# Recognition of a GIY-YIG nuclease family protein by a nanobody

The target is a GIY-YIG nuclease family protein from unclassified Colwelliaceae, possibly a single domain of it.

Target sequence: MINCAVYILTNKKHGTLYIGATRDLPRRIDQHHLQAIDCFTSKYNLRTLVYYQLCDHFYVALTREKQLKNWRRQWKINLIEEDNPDWLDLSSHFA

Starting nanobody, numbered sequentially along the chain: QVQLVESGGGVVQAGGSLRLSCAASGSTFSIFRMAWYRQAPGNVRRLVAAIYAGTGRTNYEDSVRGRFTISRDNAENTVSLQMNSLKPEDTAIYYCNVKAVRRGTLREVESWGQGTQVTVSS

Predicted starting complex, target first:
């Protein structure tokens, strides 16, 4: 079962972007929805999952997270919109 | 595309019961949500009940809570709506709805059944 992932949260279409990596994406998204684990995402109400990439190993997710954090904002928007042009909340994929 | 086949509609007296069923088929998709909507004449289509494939979590419109039960069978590709204590205001066309992800992408697809009439007489 592959649950390691890099992911992007937002508060609205073209809003603030938060990039994270996790060993367990479904659990991490639940934690963000409860606003239990991170002051930044809680302060900016970052709960909408707009992108994820499942990885075979956590190290791959961490490496990808570092890459994405160095990207220009428009490049991250283009990545999201490749498969999710309407910025739908993808957390329901795991509900 | 996900193909949907609905059954179970009909005419019933107030206070009676009906069970709707919807079978989903299709390759290359992972269904994550199945739902029933309804549309009465002159009104917009509204959510009645939904069930999520992973957790089994359900959501109901307030007016049907406690009277209707949405469920999936063990095959995961059939959703049912048990409708008890039916009222004339439940008269509508009921539509099966599924949301899925195309395998290999994050792209969501949504599919609708053709609808089945439920008529509740006084």
């Amino acid at each position: 079962m592959i649950n390691c992932a890099v992911y992007i949260l937002t508060n609205k279409k073209h809003g603030t972007l938060y990039i994270g990596a996790t060993r367990d994406l479904p659990r991490r998204i639940d934690q963000h929805h409860l606003q239990a684990i991170d002051c930044f995402t809680s302060k900016y109400n970052l709960r909408t999952l707009v992108y994820y990439q499942l990885c075979d190993h956590f190290y791959v997710a961490l490496t990808r997270e570092k890459q994405l954090k160095n990207w220009r904002r428009q490049w991250k928007i283009n990545l999201i919109e490749e498969d999710n042009p309407d910025w739908l909340d993808l957390s329901s994929h795991f509900a | 595309q996900v193909q949907l086949v609905e059954s179970g509609g009909g005419v019933v007296q107030a206070g009676g019961s009906l069970r709707l069923s919807c079978a989903a088929s299709g390759s290359t998709f992972s269904i994550f949500r199945m739902a029933w909507y309804r549309q009465a004449p002159g009104n917009v289509r509204r959510l009645v009940a939904a069930i999520y494939a992973g957790t089994g979590r359900t959501n109901y419109e307030d007016s049907v809570r406690g009277r209707f039960t949405i469920s999936r069978d063990n095959a995961e590709n059939t959703v049912s709506l048990q409708m008890n204590s039916l009222k004339p205001e439940d008269t509508a066309i009921y539509y099966c709805n599924v949301k899925a992800v195309r395998r290999g992408t994050l792209r969501e697809v949504e599919s609708w059944g053709q609808g089945t009439q439920v008529t509740v007489s006084s």

Every structure and outcome here is a computed prediction, with no laboratory measurement behind it.

## Design 1

It seems from the prediction that A53L and L106H, placed in the starting nanobody (the first reference), are highly unfavorable to binding. The binder's A53, in CDR2, only grazes target A95. Its L106, in CDR3, rests against target Y51, Y52, D83 and L90 and makes a backbone hydrogen bond to D83. The variant has no reliable pose, but a polar histidine plausibly suits this largely hydrophobic patch poorly.

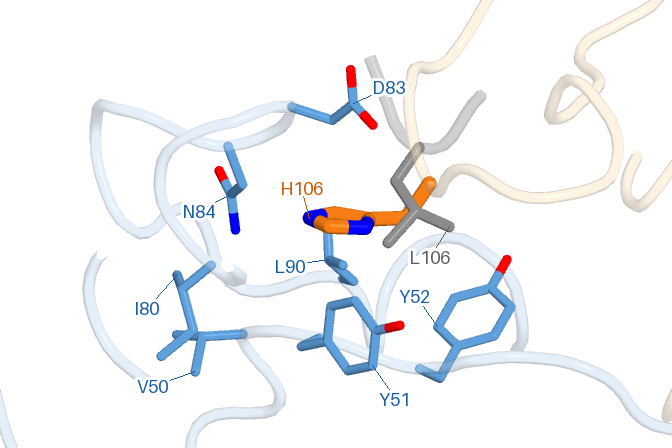
L106H, with the old side chain in gray, the new in orange, and target residues including Y51, Y52, D83 and L90 in blue. In every panel, a dashed line is a polar contact in that particular model; a bond that most other predictions lack is treated as absent in the text.

## Design 2

Computed for R57I with R107Y: much weaker binding. In the reference, binder R57 has no lasting contact, while R107 lies against target D83 and hydrogen-bonds to the backbone of E82. Removing a positive charge beside these acidic residues may be costly, though the variant's placement is uncertain and neither substitution is isolated.

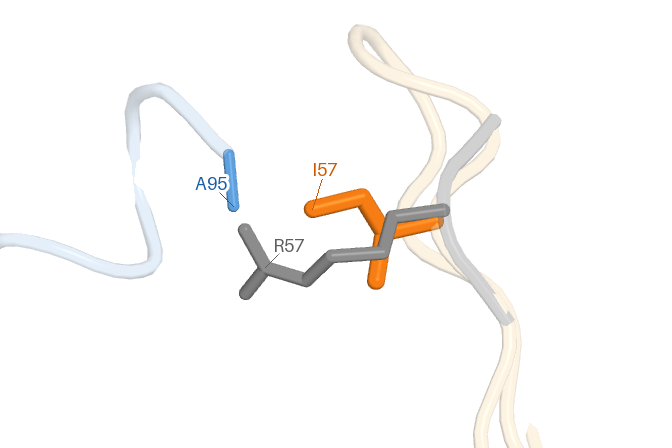
R57I near target A95, with the variant laid onto the reference pose.

## Design 3

When T105S and L106G are introduced, predicted binding is greatly weakened. Binder T105 only brushes target D83, whereas L106 covers the patch around target Y51, Y52 and L90. No dependable pose emerges. Glycine has no side chain to bury there, which makes it the likelier cause.

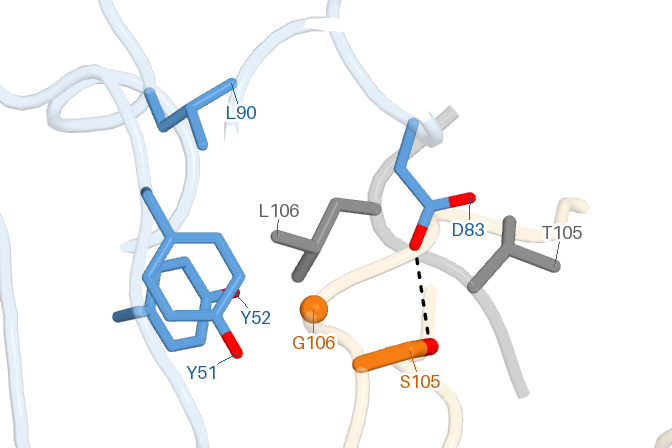
L106G and T105S with target Y51, Y52, D83 and L90.

## Design 4

For the variant with Y52L and V101E, modelled binding strength shrinks sharply. The binder's Y52 lies against target S92 and A95, and its V101 against target H93. The pair removes an aromatic ring and puts a charge at a nonpolar contact. Either could matter, and the model cannot place the variant with confidence.

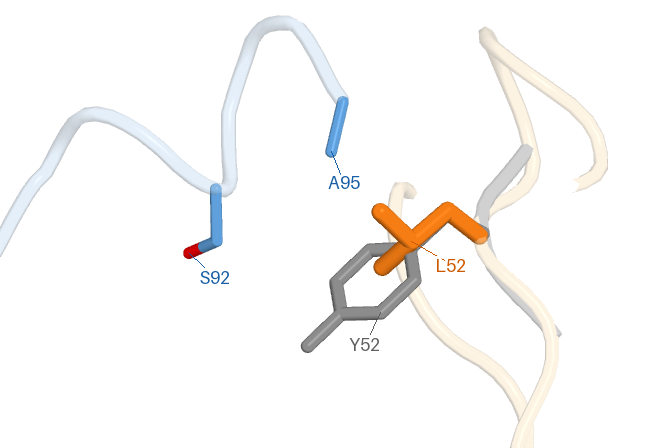
Y52L near target S92 and A95, with the variant laid onto the reference pose.

## Design 5

Y52L alone seems, by the prediction, unfavorable to binding. The pose is again unresolved, but leucine probably cannot replace the broad surface that tyrosine offers target S92 and A95. The loss is smaller than in design 4, suggesting that V101E adds a penalty there.

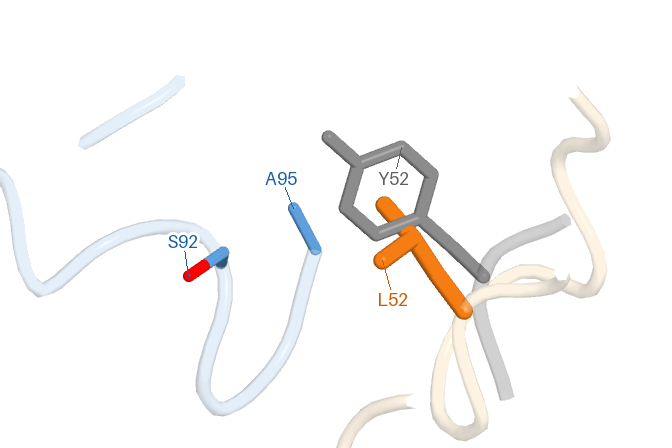
Y52L with target S92 and A95.

## Design 6

Computed for F32Y with E108L: far weaker binding. Binder F32, in CDR1, sits against target S92 and H93, and binder E108 touches and hydrogen-bonds to H93. Leucine cannot make that side-chain bond, and tyrosine adds a hydroxyl that needs room and a partner. Without a trustworthy pose, the two effects cannot be separated.

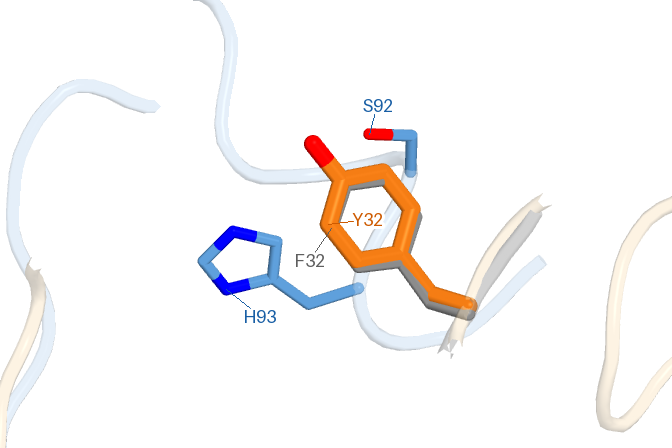
F32Y near target S92 and H93, with the variant laid onto the reference pose.

## Design 7

When G54Y and T58I are introduced, predicted binding is improved, and this design becomes the reference. Binder G54 offers only a backbone hydrogen bond to target A95, whereas the new tyrosine lies against target L54 and F94. Position 58 makes no lasting contact as either residue.

The pose also shifts. Binder T55 gives up its hydrogen bond and packing with target A95 to meet P26 and F94, R57 gains a salt bridge to target D30, and F32 leaves target S92. Added hydrophobic burial and the ion pair may explain the gain, although neither substitution is tested alone.

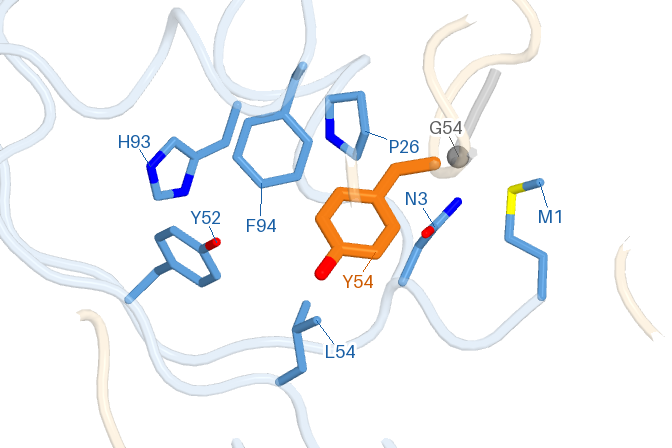
G54Y among target N3, P26, Y52, L54 and F94, with the old binder laid onto the new pose.

## Design 8

For the F32E and Y52K variant, the expected strength of binding falls steeply. In the reference, binder F32 meets target H93 and binder Y52 meets target A95. Both rings give way to flexible, charged side chains that are costly to strip of water, which may be why no convincing pose is found.

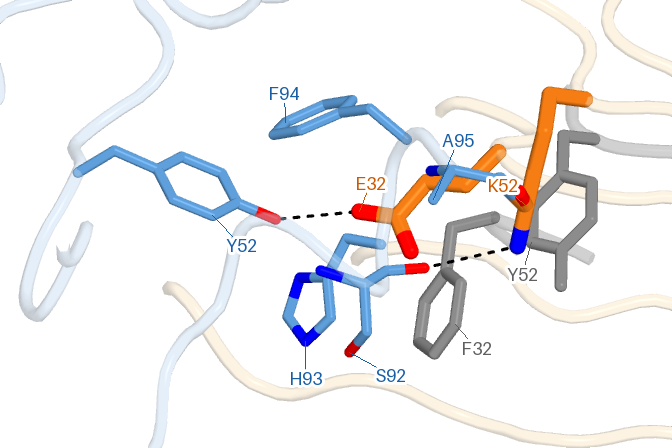
Y52K and F32E with target Y52, S92, H93, F94 and A95.

## Design 9

Y52H, placed in the reference, appears in the model to be unfavorable to binding. Histidine keeps tyrosine's contact with target A95 and even adds a hydrogen bond to its backbone. The contacts therefore do not explain the loss, although the larger, less polar ring may simply fit better.

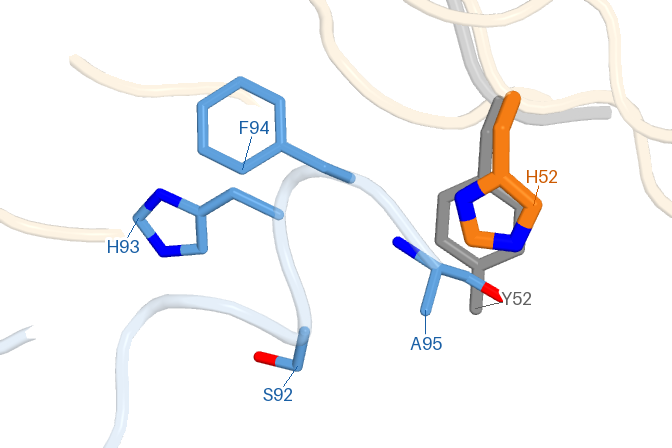
Y52H with target S92, H93, F94 and A95.

## Design 10

Computed for T105G: tighter binding, so the substitution is carried forward. Binder position 105 only skims target D83 before and after, and neighboring L106 loses its packing against D83. No new contact accounts for the gain. Glycine may let CDR3 adopt a turn that a branched threonine resists.

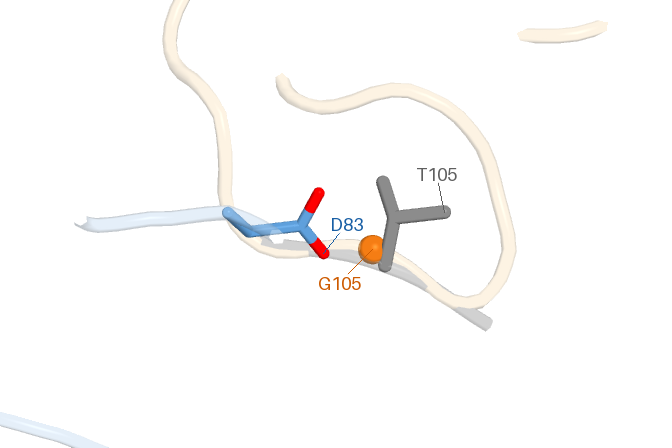
T105G beside target D83.

## Design 11

When L106F is introduced, modelled binding is severely weakened. Phenylalanine still reaches target Y51, Y52 and L90 and now lies against D83, but leucine's backbone hydrogen bond to D83 disappears. Binder R107 also loses its contact with target D83 and its hydrogen bond to the E82 backbone. The bulkier ring probably displaces the loop, so hydrophobicity alone seems insufficient here.

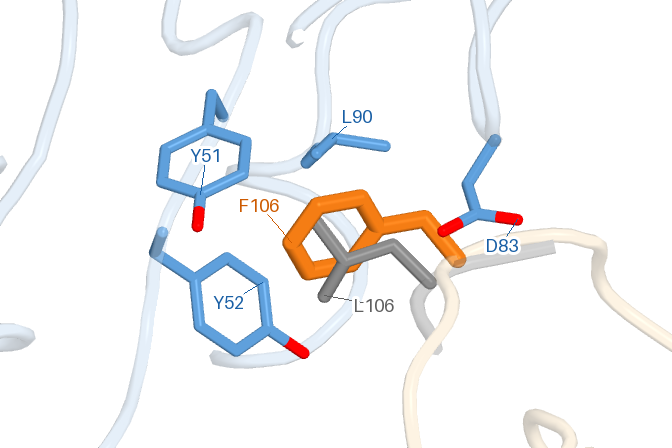
L106F with target Y51, Y52, D83 and L90.

## Design 12

For the variant with A53L and T55S, predicted binding strength grows, making it the new reference. Binder S55 keeps threonine's contacts with target P26 and F94 and adds a hydrogen bond to the F94 backbone, perhaps because it can approach more closely without the methyl group. Binder L53 grazes target M1, where alanine had no lasting contact. The gain belongs to the pair, but it casts suspicion on L106H in design 1, albeit in a different background.

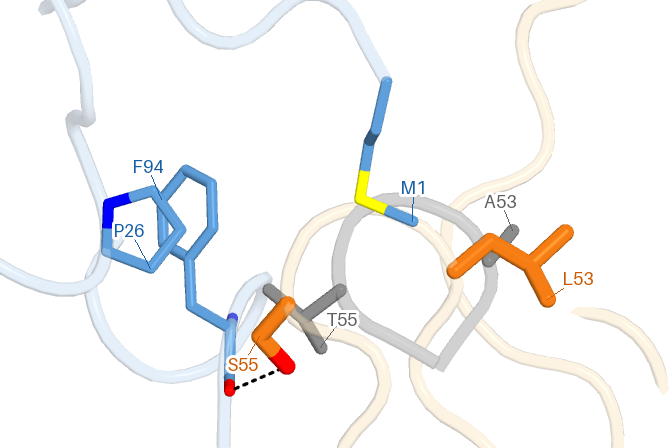
T55S and A53L with target M1, P26 and F94.

## Design 13

It seems that Y52L and S55N together are strongly unfavorable to computed binding. Leucine retains the binder tyrosine's contacts with target F94 and A95. Asparagine, however, loses serine's contact with target P26 and its hydrogen bond to F94, which it now hardly reaches. Y52L is already unfavorable alone in design 5, so both may contribute.

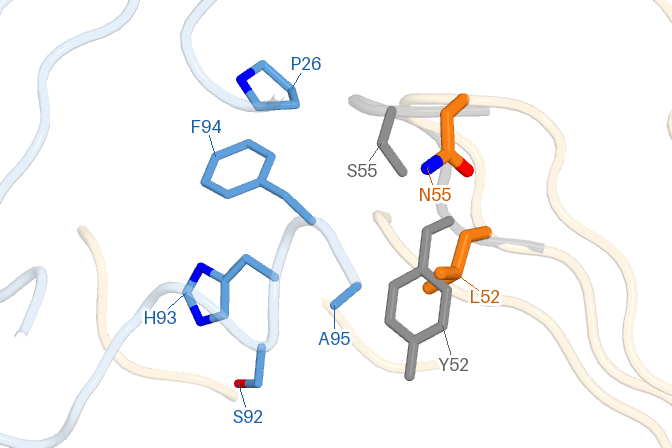
Y52L and S55N with target P26, S92, H93, F94 and A95.

## Design 14

Computed for S55H with E108Q: much weaker binding. Histidine preserves serine's contacts with target P26 and F94, including the hydrogen bond. Binder E108 by now only brushes target H93, and glutamine brushes S92 and H93. These contacts leave the loss unexplained; crowding at 55 or the missing charge at 108 could be responsible.

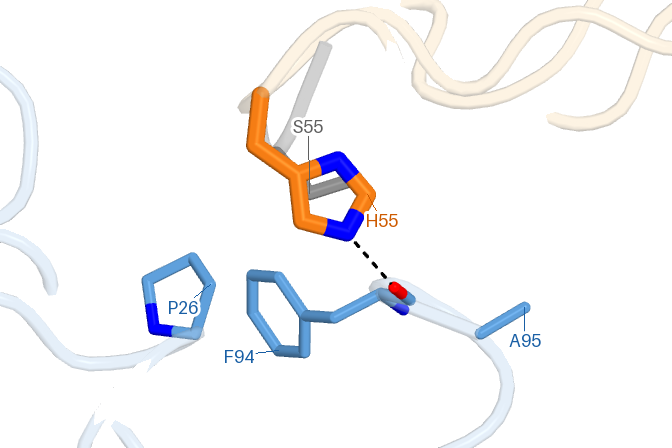
S55H with target P26, F94 and A95.

## Design 15

When R57N and L106F are introduced, expected binding is greatly weakened. Asparagine at binder position 57 still touches target A95 and hydrogen-bonds to the F94 backbone, adding a bond to the A95 backbone, but it forfeits the salt bridge to D30. Phenylalanine again loses the backbone bond to target D83. Since L106F alone causes a large drop, the salt bridge's worth remains uncertain.

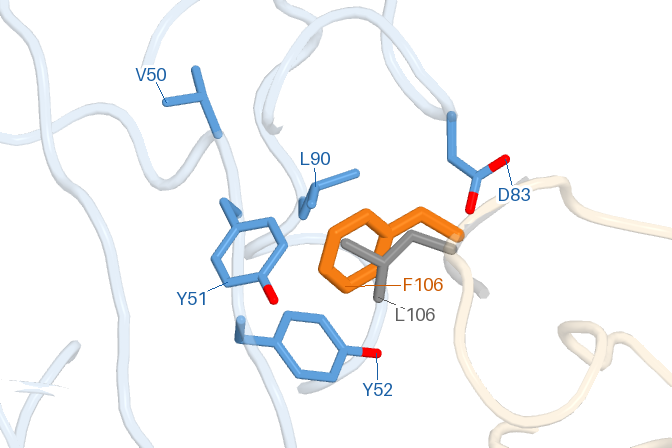
L106F with target V50, Y51, Y52, D83 and L90.

## Design 16

For the Y54L and L106V variant, predicted binding strength shrinks. Leucine at binder position 54 keeps a backbone hydrogen bond to target N3 and contacts with target L54 and F94, but no longer reaches target Y52. Valine at 106 keeps the backbone bond to target D83 and gains packing there, yet loses target Y51. Both smaller side chains thus abandon a target tyrosine, which a new contact between binder Y52 and target H93 apparently cannot offset.

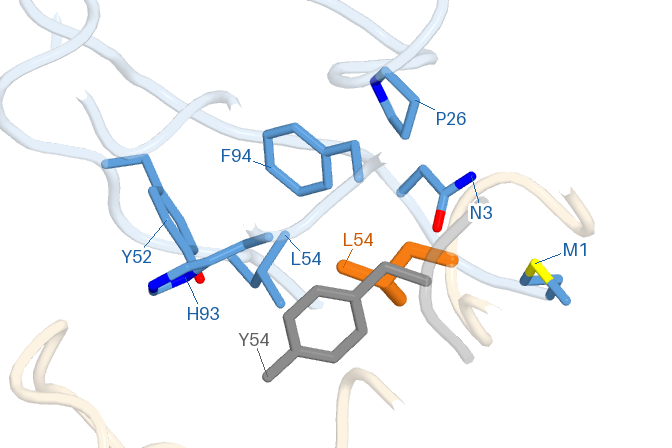
Y54L among target N3, P26, Y52, L54 and F94.

## Design 17

Y52L with R107L seems, in the model, highly unfavorable to binding. Binder position 52 keeps target A95 but loses F94, and binder S55 also stops packing against F94. Leucine at 107 scarcely reaches target D83, where arginine lay against it, although binder L106 regains that contact. Thinner coverage of F94 and the loss of a positive charge near D83 may both count.

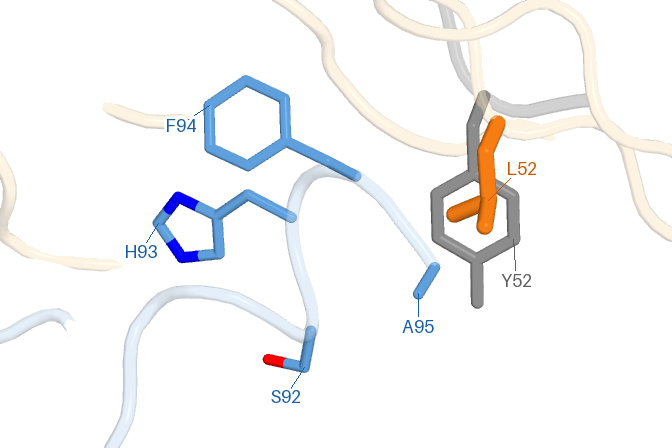
Y52L with target S92, H93, F94 and A95.

## What the target asks of a binder

The best design overall is design 12, which carries A53L, G54Y, T55S, T58I and T105G. It has a confidently modelled interface and is predicted to bind far better than the starting nanobody.

Final sequence: QVQLVESGGGVVQAGGSLRLSCAASGSTFSIFRMAWYRQAPGNVRRLVAAIYLYSGRINYEDSVRGRFTISRDNAENTVSLQMNSLKPEDTAIYYCNVKAVRRGGLREVESWGQGTQVTVSS

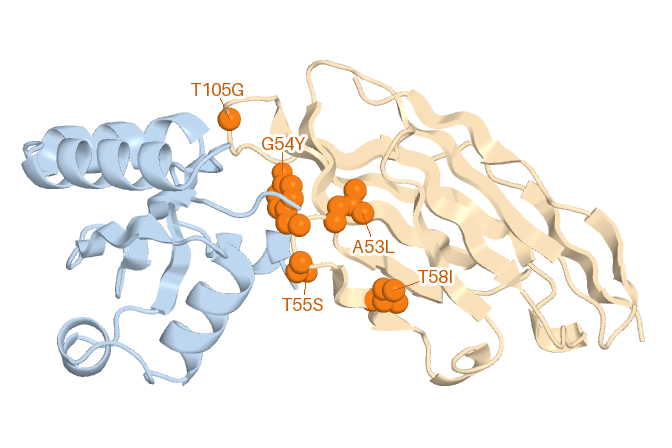
The final complex, with the target in pale blue, the binder in pale orange and side chains that differ from the start as orange spheres.

The predictions favor a CDR2 that surrounds target F94. Tyrosine at binder position 52 covers F94 and A95, and tyrosine at 54 reaches target Y52, L54 and F94. A small serine at 55 fits against target P26 and bonds to the F94 backbone, while arginine at 57 pairs with target D30. Support for positions 54, 55 and 57 comes only from paired substitutions.

In CDR3, the predictions favor glycine at 105 and leucine at 106, which covers target Y51, Y52 and L90 while keeping its backbone bond to D83. Binder R107 against target D83 and binder F32 against target H93 also appear worth retaining, though neither is tested alone.

The clearest substitutions to avoid are leucine or histidine at 52 and phenylalanine at 106. Paired results also argue against larger side chains at 55, smaller or polar ones at 106, and charges in place of the aromatic rings at 32 and 52.